# Side-chain requirements for a nanobody against the toxin Doc

The surface of the toxin Doc poses a problem of mixed chemistry. Aromatic and aliphatic side chains lie among acidic and basic ones, so a binder must cover nonpolar patches without leaving buried polar groups unpartnered.

Target sequence: MIGSKKEKSITQRRYSMEKFIVKRIIEIHDDIIKEYGGTSGLLTQGTLELLVYKVNREKDVFKQAALTLHTIAAQHPFFDGNKRTAFATAENILRDAGYYLHVDDDEVVNLMQKIAEYKCIVKTIEKWIREKAKATSGPIF

Starting nanobody: DVQLVESGGGLVQPGGSLRLSCAASESISSFYLMAWYRQGPGEQRELVAVITMFGFTNYADSVKGRFTISRDNAKNMVYLLMSNLRPEDTAVYYCNRYNSEPWGQGTQVTVSS

Here is the predicted structure of the unmutated complex.
Amino acid sequence: MIGSKKEKSITQRRYSMEKFIVKRIIEIHDDIIKEYGGTSGLLTQGTLELLVYKVNREKDVFKQAALTLHTIAAQHPFFDGNKRTAFATAENILRDAGYYLHVDDDEVVNLMQKIAEYKCIVKTIEKWIREKAKATSGPIF
Amino acid sequence: DVQLVESGGGLVQPGGSLRLSCAASESISSFYLMAWYRQGPGEQRELVAVITMFGFTNYADSVKGRFTISRDNAKNMVYLLMSNLRPEDTAVYYCNRYNSEPWGQGTQVTVSS
Repeated sequence: MIGSKKEKSITQRRYSMEKFIVKRIIEIHDDIIKEYGGTSGLLTQGTLELLVYKVNREKDVFKQAALTLHTIAAQHPFFDGNKRTAFATAENILRDAGYYLHVDDDEVVNLMQKIAEYKCIVKTIEKWIREKAKATSGPIF
Repeated sequence: DVQLVESGGGLVQPGGSLRLSCAASESISSFYLMAWYRQGPGEQRELVAVITMFGFTNYADSVKGRFTISRDNAKNMVYLLMSNLRPEDTAVYYCNRYNSEPWGQGTQVTVSS
């Protein structure tokens, strides 16, 4: 539960985050299907559990986002909407850390296709994220 | 080629409000970024607000707390709700997909007493 003081929300995330993160990914996926169509359904919960485990042990938010993009887009834990869910989840991780991705459509489509085809490793994705991430409190370029 | 048509501008008093609209000729649901830009007299076009396909928004510091961008994918519409308008908000406002050609004609907003 998030109260009126945001510091408590952030602190509460530090405990028991694995199930909260999995549930959050599923919630994002449900929103994606509602907005864009497709068949709802989780095919491999183990993929999401392993992702949450890895992300919770990683301190670097850009690597957290890169792991998320790679795992969901390449391993297809859902019936539909894996690319969109991957991107929305990574965007959520970055937003919570004060960043957003400032990129055009073609670049997003091209990257996500390469990931889904196993043509882009986590290190390359992380570098891309660092280059495209902008602070939410800074100037827009 | 997607065509974006801006509307809703006009003359308004300082402190007033306007809602700008952007109608798209194609479905916007697959467009990652939609944005509003503005260009004042003799100035370069500047980014004012962005909204991602997933609803995440960001704003230029000069308009934070006063402007709200939104998108309605079902109607192929992007909006800019402007409140507490100031003379320095006077500009031609443009809707665009992340600084992509071609630009529309824009809609004039004039804030003057």

All structures and outcomes described here come from model predictions, and none from experiment. Residues are numbered sequentially along each chain, without an antibody numbering scheme. Mutations are always in the nanobody, and each variant is made from, and compared with, the best design so far, called the template. The first template is the starting nanobody, for which no reliable binding mode is found.

## 1. Tyr32 to Ile and Phe56 to Pro

Mutating Tyr32 to Ile in CDR1 and Phe56 to Pro in CDR2 is predicted to weaken binding. Two aromatic rings are removed, but neither design docks convincingly, so contacts cannot explain the difference. The starting sequence remains the template.

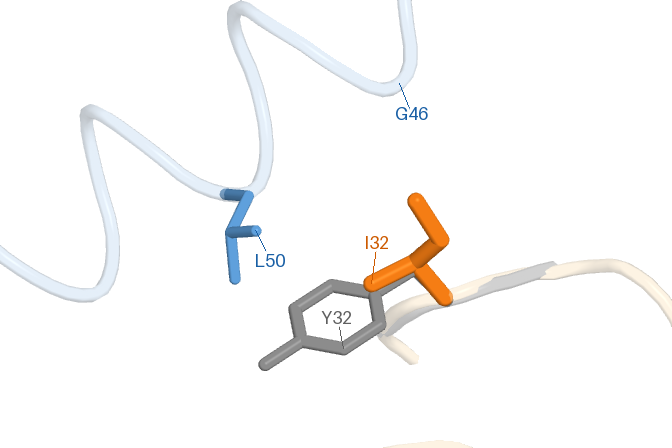
Tyr32 to Ile near Doc Gly46 and Leu50, with the old binder overlaid on the new pose; close-ups show old side chains gray, new ones orange and target residues blue. Here and below, any dashes link polar atoms that lie close in one sampled model; the description keeps to bonds found in a majority of the models.

## 2. Ser30 to Asn, Leu33 to Ile and Tyr98 to Leu

Ser30 to Asn and Leu33 to Ile in CDR1, with Tyr98 to Leu in CDR3, are predicted to strengthen binding greatly. A defined complex now emerges. Asn30 hydrogen-bonds to Doc Arg84, Ile33 rests against Doc His102, and Leu98 meets Doc His102 and Val103. The amide suits an arginine partner and the aliphatic groups plausibly cover the loop, although no mutation can be credited individually. All three enter the template.

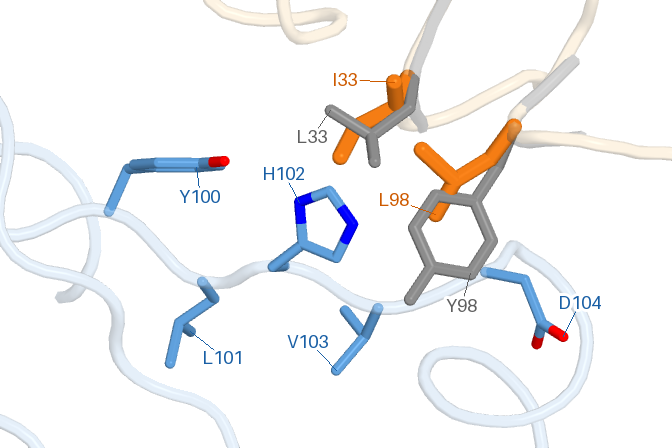
Tyr98 to Leu and Leu33 to Ile beside Doc Tyr100 through Asp104, with the old binder overlaid on the new pose.

## 3. Gly55 to Leu and Phe56 to Glu

With Gly55 to Leu and Phe56 to Glu, both in CDR2, predicted binding is reduced. Phe56 lies against Doc Glu91, Arg95, Tyr100 and Thr136. Glu56 forms a salt bridge with Arg95 but leaves the last two, while Leu55 reaches Doc Asp31, Ile32 and Glu35, which the glycine does not contact. The nanobody shifts, losing its Asn30 hydrogen bond and bringing its Asp72 near the like-charged Doc Glu35. These costs appear to outweigh the new ion pair, and the template stands.

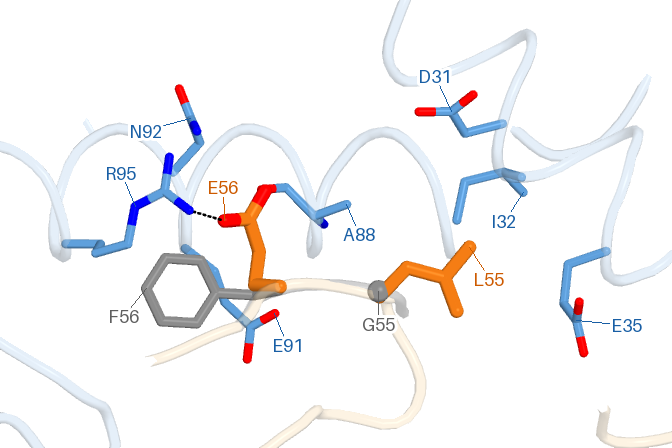
Phe56 to Glu and Gly55 to Leu near Doc Ile32, Glu35, Glu91 and Arg95, with the old binder overlaid on the new pose.

## 4. Asn30 to Gln

The CDR1 mutation Asn30 to Gln gives a poorer predicted binder. Asparagine hydrogen-bonds to Doc Arg84, whereas glutamine only grazes it. Both carry an amide, so the extra methylene probably misplaces that group. Asn30 is retained.

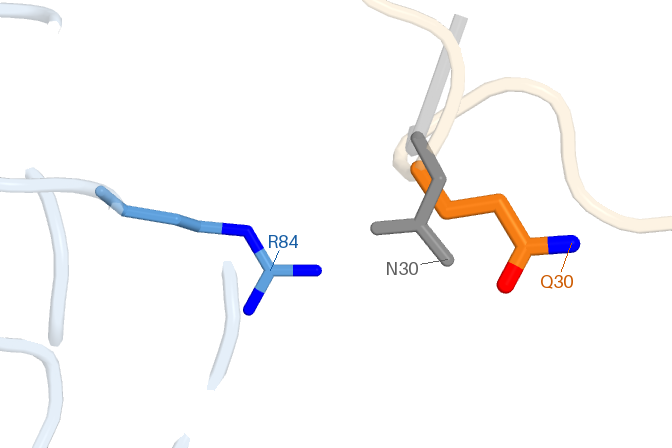
Asn30 to Gln beside Doc Arg84.

## 5. Met53 to Leu and Leu98 to Pro

Combining Met53 to Leu in CDR2 with Leu98 to Pro in CDR3 is predicted to weaken binding severely. In the template, Met53 contacts Doc Tyr36 through packing and a backbone hydrogen bond, and Leu98 covers Doc His102 and Val103. The variant has no dependable docking arrangement. Branching at 53 or a constrained backbone at 98 could be responsible, and neither mutation is kept.

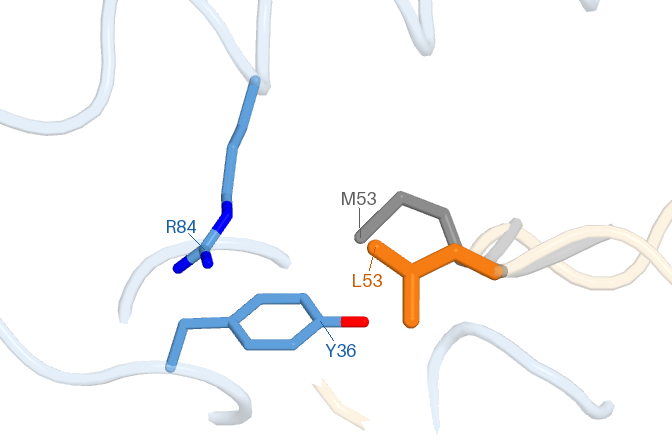
Met53 to Leu near Doc Tyr36 and Arg84.

## 6. Asn30 to Asp, Phe54 to Leu and Leu98 to Glu

A variant carrying Asn30 to Asp, Phe54 to Leu and Leu98 to Glu, one mutation in each CDR, is predicted to bind far more weakly. It cannot be placed reliably on Doc. Aspartate could in principle pair with Doc Arg84, but leucine shrinks a ring that spans Doc Ile10, Ile32, Phe87, Ala88 and Glu91, and glutamate puts charge where Leu98 meets Doc Val103. Their effects cannot be separated, and the template is unchanged.

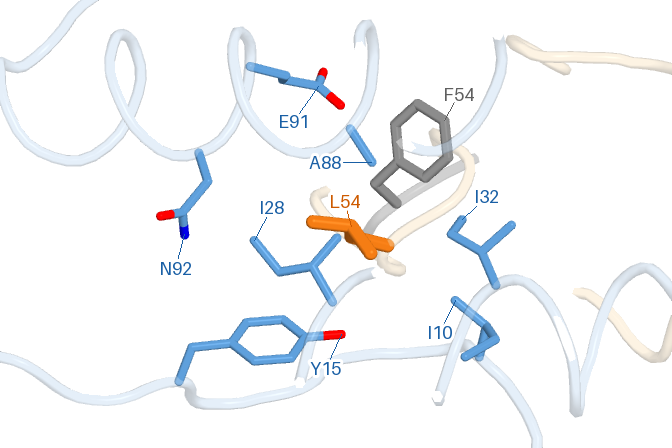
Phe54 to Leu among Doc Ile10, Ile32, Ala88 and Glu91.

## 7. Ser100 to Gly

Predicted binding is much improved by Ser100 to Gly in CDR3. Neither residue makes lasting contact with the target, but the neighbouring Asn99 gains a hydrogen bond to Doc Asp104. Glycine permits backbone angles unfavourable to other residues, and may thereby let the loop present Asn99 better. This variant becomes the template.

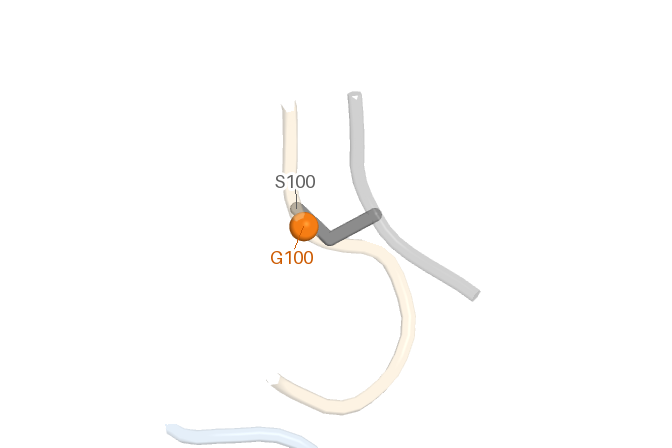
Ser100 to Gly, with no target residue near enough to be drawn.

## 8. Ile33 to Gln, Met53 to Leu and Phe56 to Glu

Ile33 to Gln in CDR1, together with Met53 to Leu and Phe56 to Glu in CDR2, yields a much poorer predicted binder. The original residues lie against Doc His102, Tyr36 and the patch around Tyr100, respectively, and the variant finds no well-defined position. Making two of these nonpolar contacts polar is a plausible cause, though Leu53 may contribute. All three are discarded.

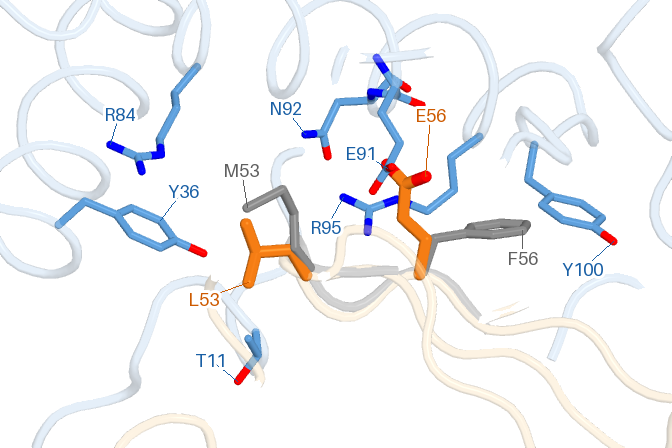
Phe56 to Glu and Met53 to Leu near Doc Tyr36, Glu91, Arg95 and Tyr100, with the variant overlaid on the earlier pose.

## 9. Phe56 to Val

On its own, Phe56 to Val in CDR2 is predicted to weaken binding sharply. Valine still touches Doc Glu91, Arg95 and Tyr100 but no longer reaches Thr136. The nanobody shifts: its framework Leu47 gains Doc Ile140 and Phe141, while Lys64 and Arg71 lose their packing and Asn99 loses its bond to Doc Asp104. The penalty may owe more to this rearrangement than to the smaller side chain itself. The template keeps Phe56.

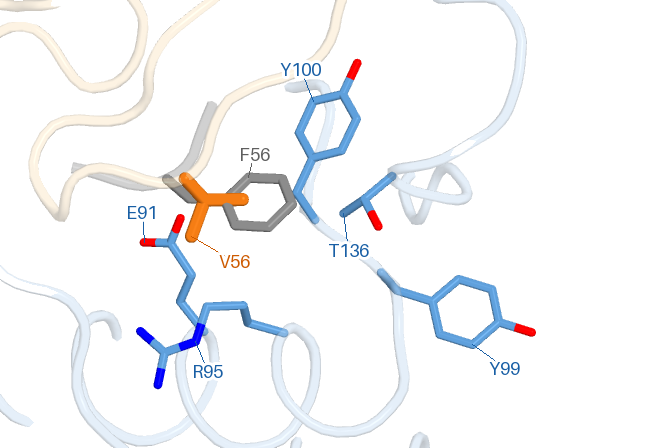
Phe56 to Val beside Doc Glu91, Arg95, Tyr100 and Thr136.

## 10. Tyr32 to Arg and Leu98 to Ala

When Tyr32 to Arg in CDR1 is paired with Leu98 to Ala in CDR3, predicted binding is greatly reduced. Tyr32 sits against Doc Phe87, Val103 and Val108 and hydrogen-bonds to Glu91, while Leu98 spans Doc His102 to Asp104. No credible complex remains. Arginine probably suits the tyrosine's nonpolar surroundings poorly, and alanine offers little covering surface. Neither is adopted.

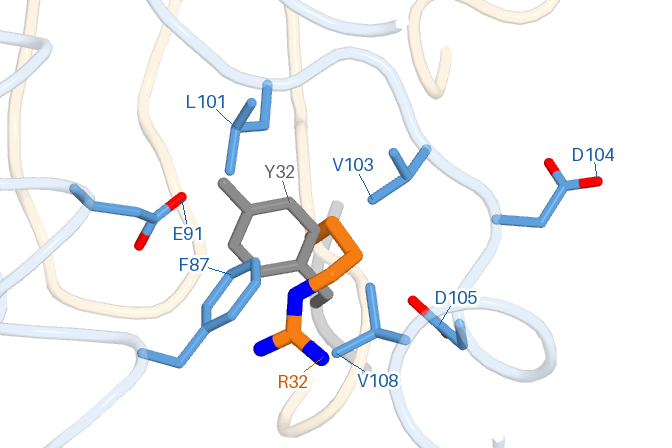
Tyr32 to Arg among Doc Phe87, Glu91, Val103 and Val108.

## 11. Ile33 to Leu, Met53 to Ile and Phe54 to Arg

The variant with Ile33 to Leu in CDR1, plus Met53 to Ile and Phe54 to Arg in CDR2, is predicted to bind much more weakly. Its placement is uncertain. The first two mutations reshape side chains that touch Doc His102 and Tyr36. The third introduces charge where a ring meets Doc Ile32, Phe87 and Ala88, making it a likely but unproven cause. The template is retained.

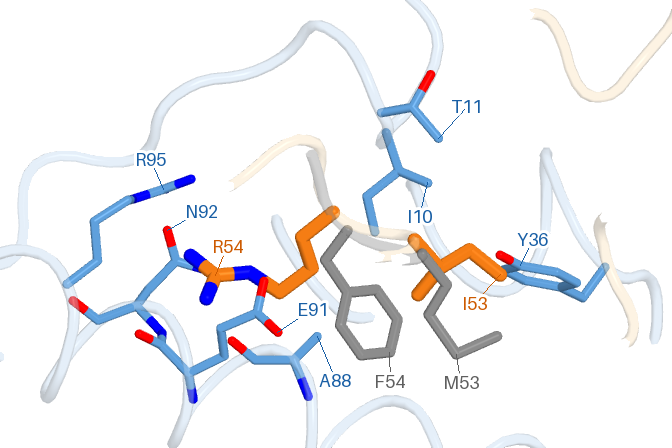
Phe54 to Arg and Met53 to Ile near Doc Ile10, Tyr36, Ala88 and Glu91, with the variant overlaid on the earlier pose.

## 12. Phe56 to Val and Glu101 to Arg

Phe56 to Val in CDR2, accompanied by Glu101 to Arg in CDR3, is predicted to strengthen binding. Val56 keeps Doc Arg95 and Tyr100 but gives up Glu91 and Thr136. The nanobody's Tyr32 gains packing on Doc Glu91 and Leu101, and its Leu47 on Ile140, while its Thr52 loses Glu91.

Only Arg101 distinguishes this design from variant 9, so it accounts for the reversal, despite having no persistent target contact. The contacts do not show why, although swapping negative for positive charge might favour approach to Doc Asp104 and Asp105. Arg101 is untested without Val56, and both join the template.

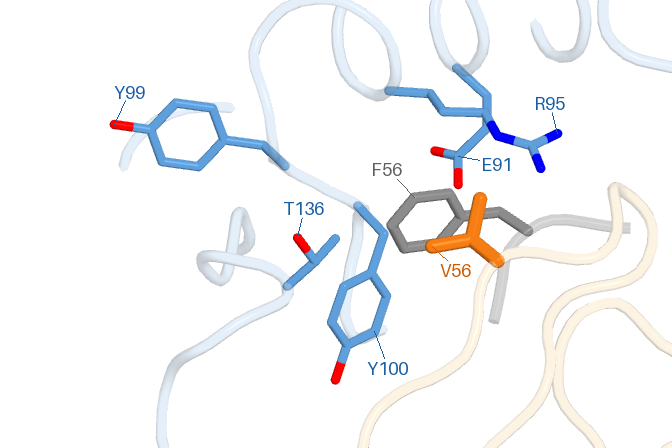
Phe56 to Val near Doc Glu91, Arg95, Tyr100 and Thr136.

## 13. Tyr32 to Phe

Mutating Tyr32 to Phe in CDR1 produces a poorer predicted binder. The ring stays on Doc Phe87 and picks up Val108, and the backbone bond to Doc Asp105 survives. However, hydrogen bonds to Doc Glu91 and the Leu101 backbone disappear, as does packing on those residues and Val103. The hydroxyl therefore appears to anchor the ring, and Tyr32 stays.

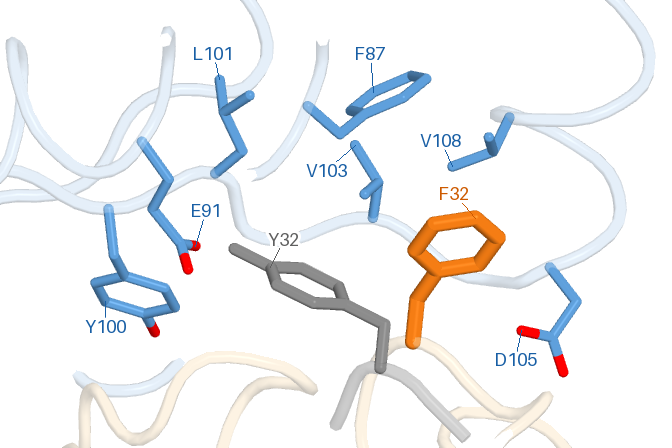
Tyr32 to Phe among Doc Phe87, Glu91, Leu101, Val103 and Val108.

## 14. Ser29 to Thr and Tyr59 to Ser

Ser29 to Thr in CDR1 and Tyr59 to Ser in CDR2 leave predicted binding essentially unchanged. Thr29 preserves the backbone hydrogen bond to Doc Tyr36 and adds packing on Glu35 and Tyr36. Either residue at 59 only brushes Doc Gly138 and Ile140, and framework Lys64 loses its bond to the Doc Ser137 backbone. Gains and losses may cancel, and the template stands.

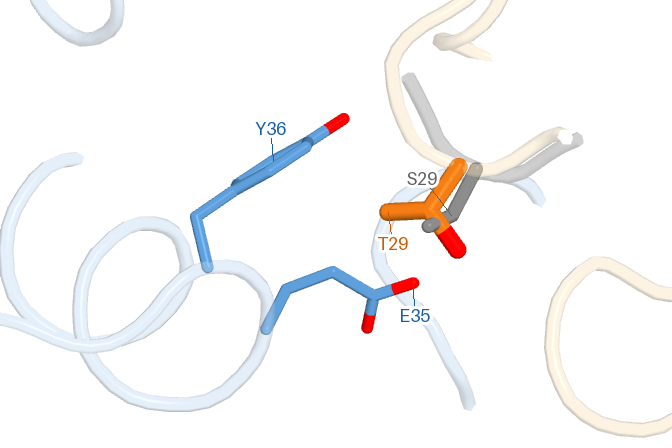
Ser29 to Thr beside Doc Glu35 and Tyr36.

## 15. Tyr32 to Arg, Val56 to Glu and Leu98 to Val

Predicted binding is drastically reduced by Tyr32 to Arg, Val56 to Glu and Leu98 to Val, one in each CDR. The model no longer locates the nanobody with confidence. Charges replace the ring on Doc Phe87 and the valine on Doc Tyr100, and the side chain covering Doc His102 to Asp104 is shortened. Any of these could be responsible, and none is carried forward.

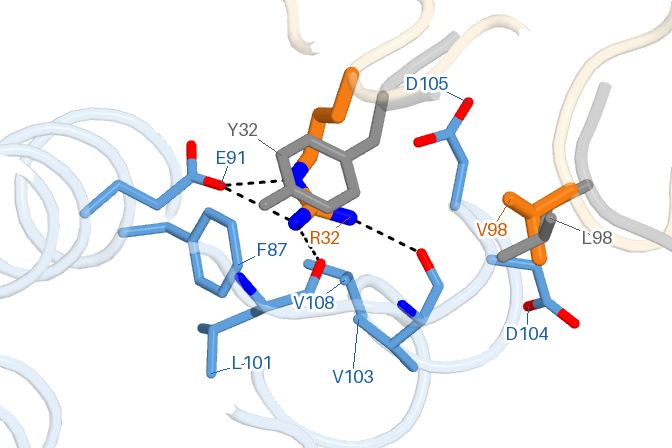
Tyr32 to Arg and Leu98 to Val near Doc Phe87, Glu91, Val103 and Asp104.

## 16. Phe54 to Thr and Asn58 to Met

Two CDR2 mutations, Phe54 to Thr and Asn58 to Met, are predicted to weaken binding substantially. Thr54 gains a hydrogen bond to Doc Glu91 but loses Ile10, Phe87 and the backbone bond to Arg95. Met58 keeps Doc Tyr100 and Thr136, but loses Ile140 and the hydrogen bond to the Gly138 backbone. One new polar contact apparently cannot replace both a ring and an amide, and the template is kept.

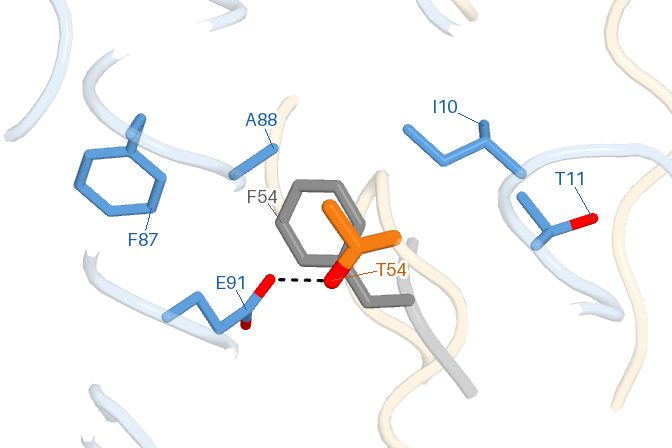
Phe54 to Thr near Doc Ile10, Phe87, Ala88 and Glu91.

## What Doc asks of a binder

The best design is variant 12, a far better predicted binder than the start, with a confidently modelled interface. It carries Ser30 to Asn, Leu33 to Ile, Phe56 to Val, Tyr98 to Leu, Ser100 to Gly and Glu101 to Arg.

Final sequence: DVQLVESGGGLVQPGGSLRLSCAASESISNFYIMAWYRQGPGEQRELVAVITMFGVTNYADSVKGRFTISRDNAKNMVYLLMSNLRPEDTAVYYCNRLNGRPWGQGTQVTVSS

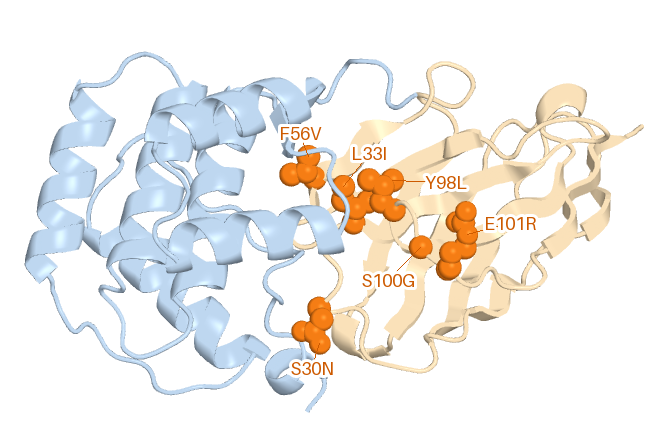
The final complex, with Doc pale blue, the nanobody pale orange and side chains that differ from the start as orange spheres.

The predictions favor two aromatic residues against the helical surface around Doc Phe87 and Glu91: tyrosine at nanobody position 32, with its hydrogen-bonding hydroxyl, and phenylalanine at 54. They also favor aliphatic cover for the Doc His102 loop, supplied by Ile33 and Leu98. Evidence for 33, 54 and 98 comes only from combined mutations.

Polar contacts surround this core. Nanobody Asn30 suits Doc Arg84 better than glutamine does, Asn58 bonds to the Doc Gly138 backbone, and Arg97 and Asn99 engage Doc Asp105 and Asp104. Beyond direct contact, the predictions favor glycine at nanobody position 100 and, alongside Val56, arginine at 101.

They disfavor removing the Tyr32 hydroxyl or shrinking Phe56 to valine without Arg101. Every variant that places a charge at nanobody position 32, 54, 56 or 98, or replaces Met53, is also a poorer predicted binder, although none isolates that change. A nearby opposite charge on Doc appears to be insufficient reason to give up a well-seated nonpolar side chain.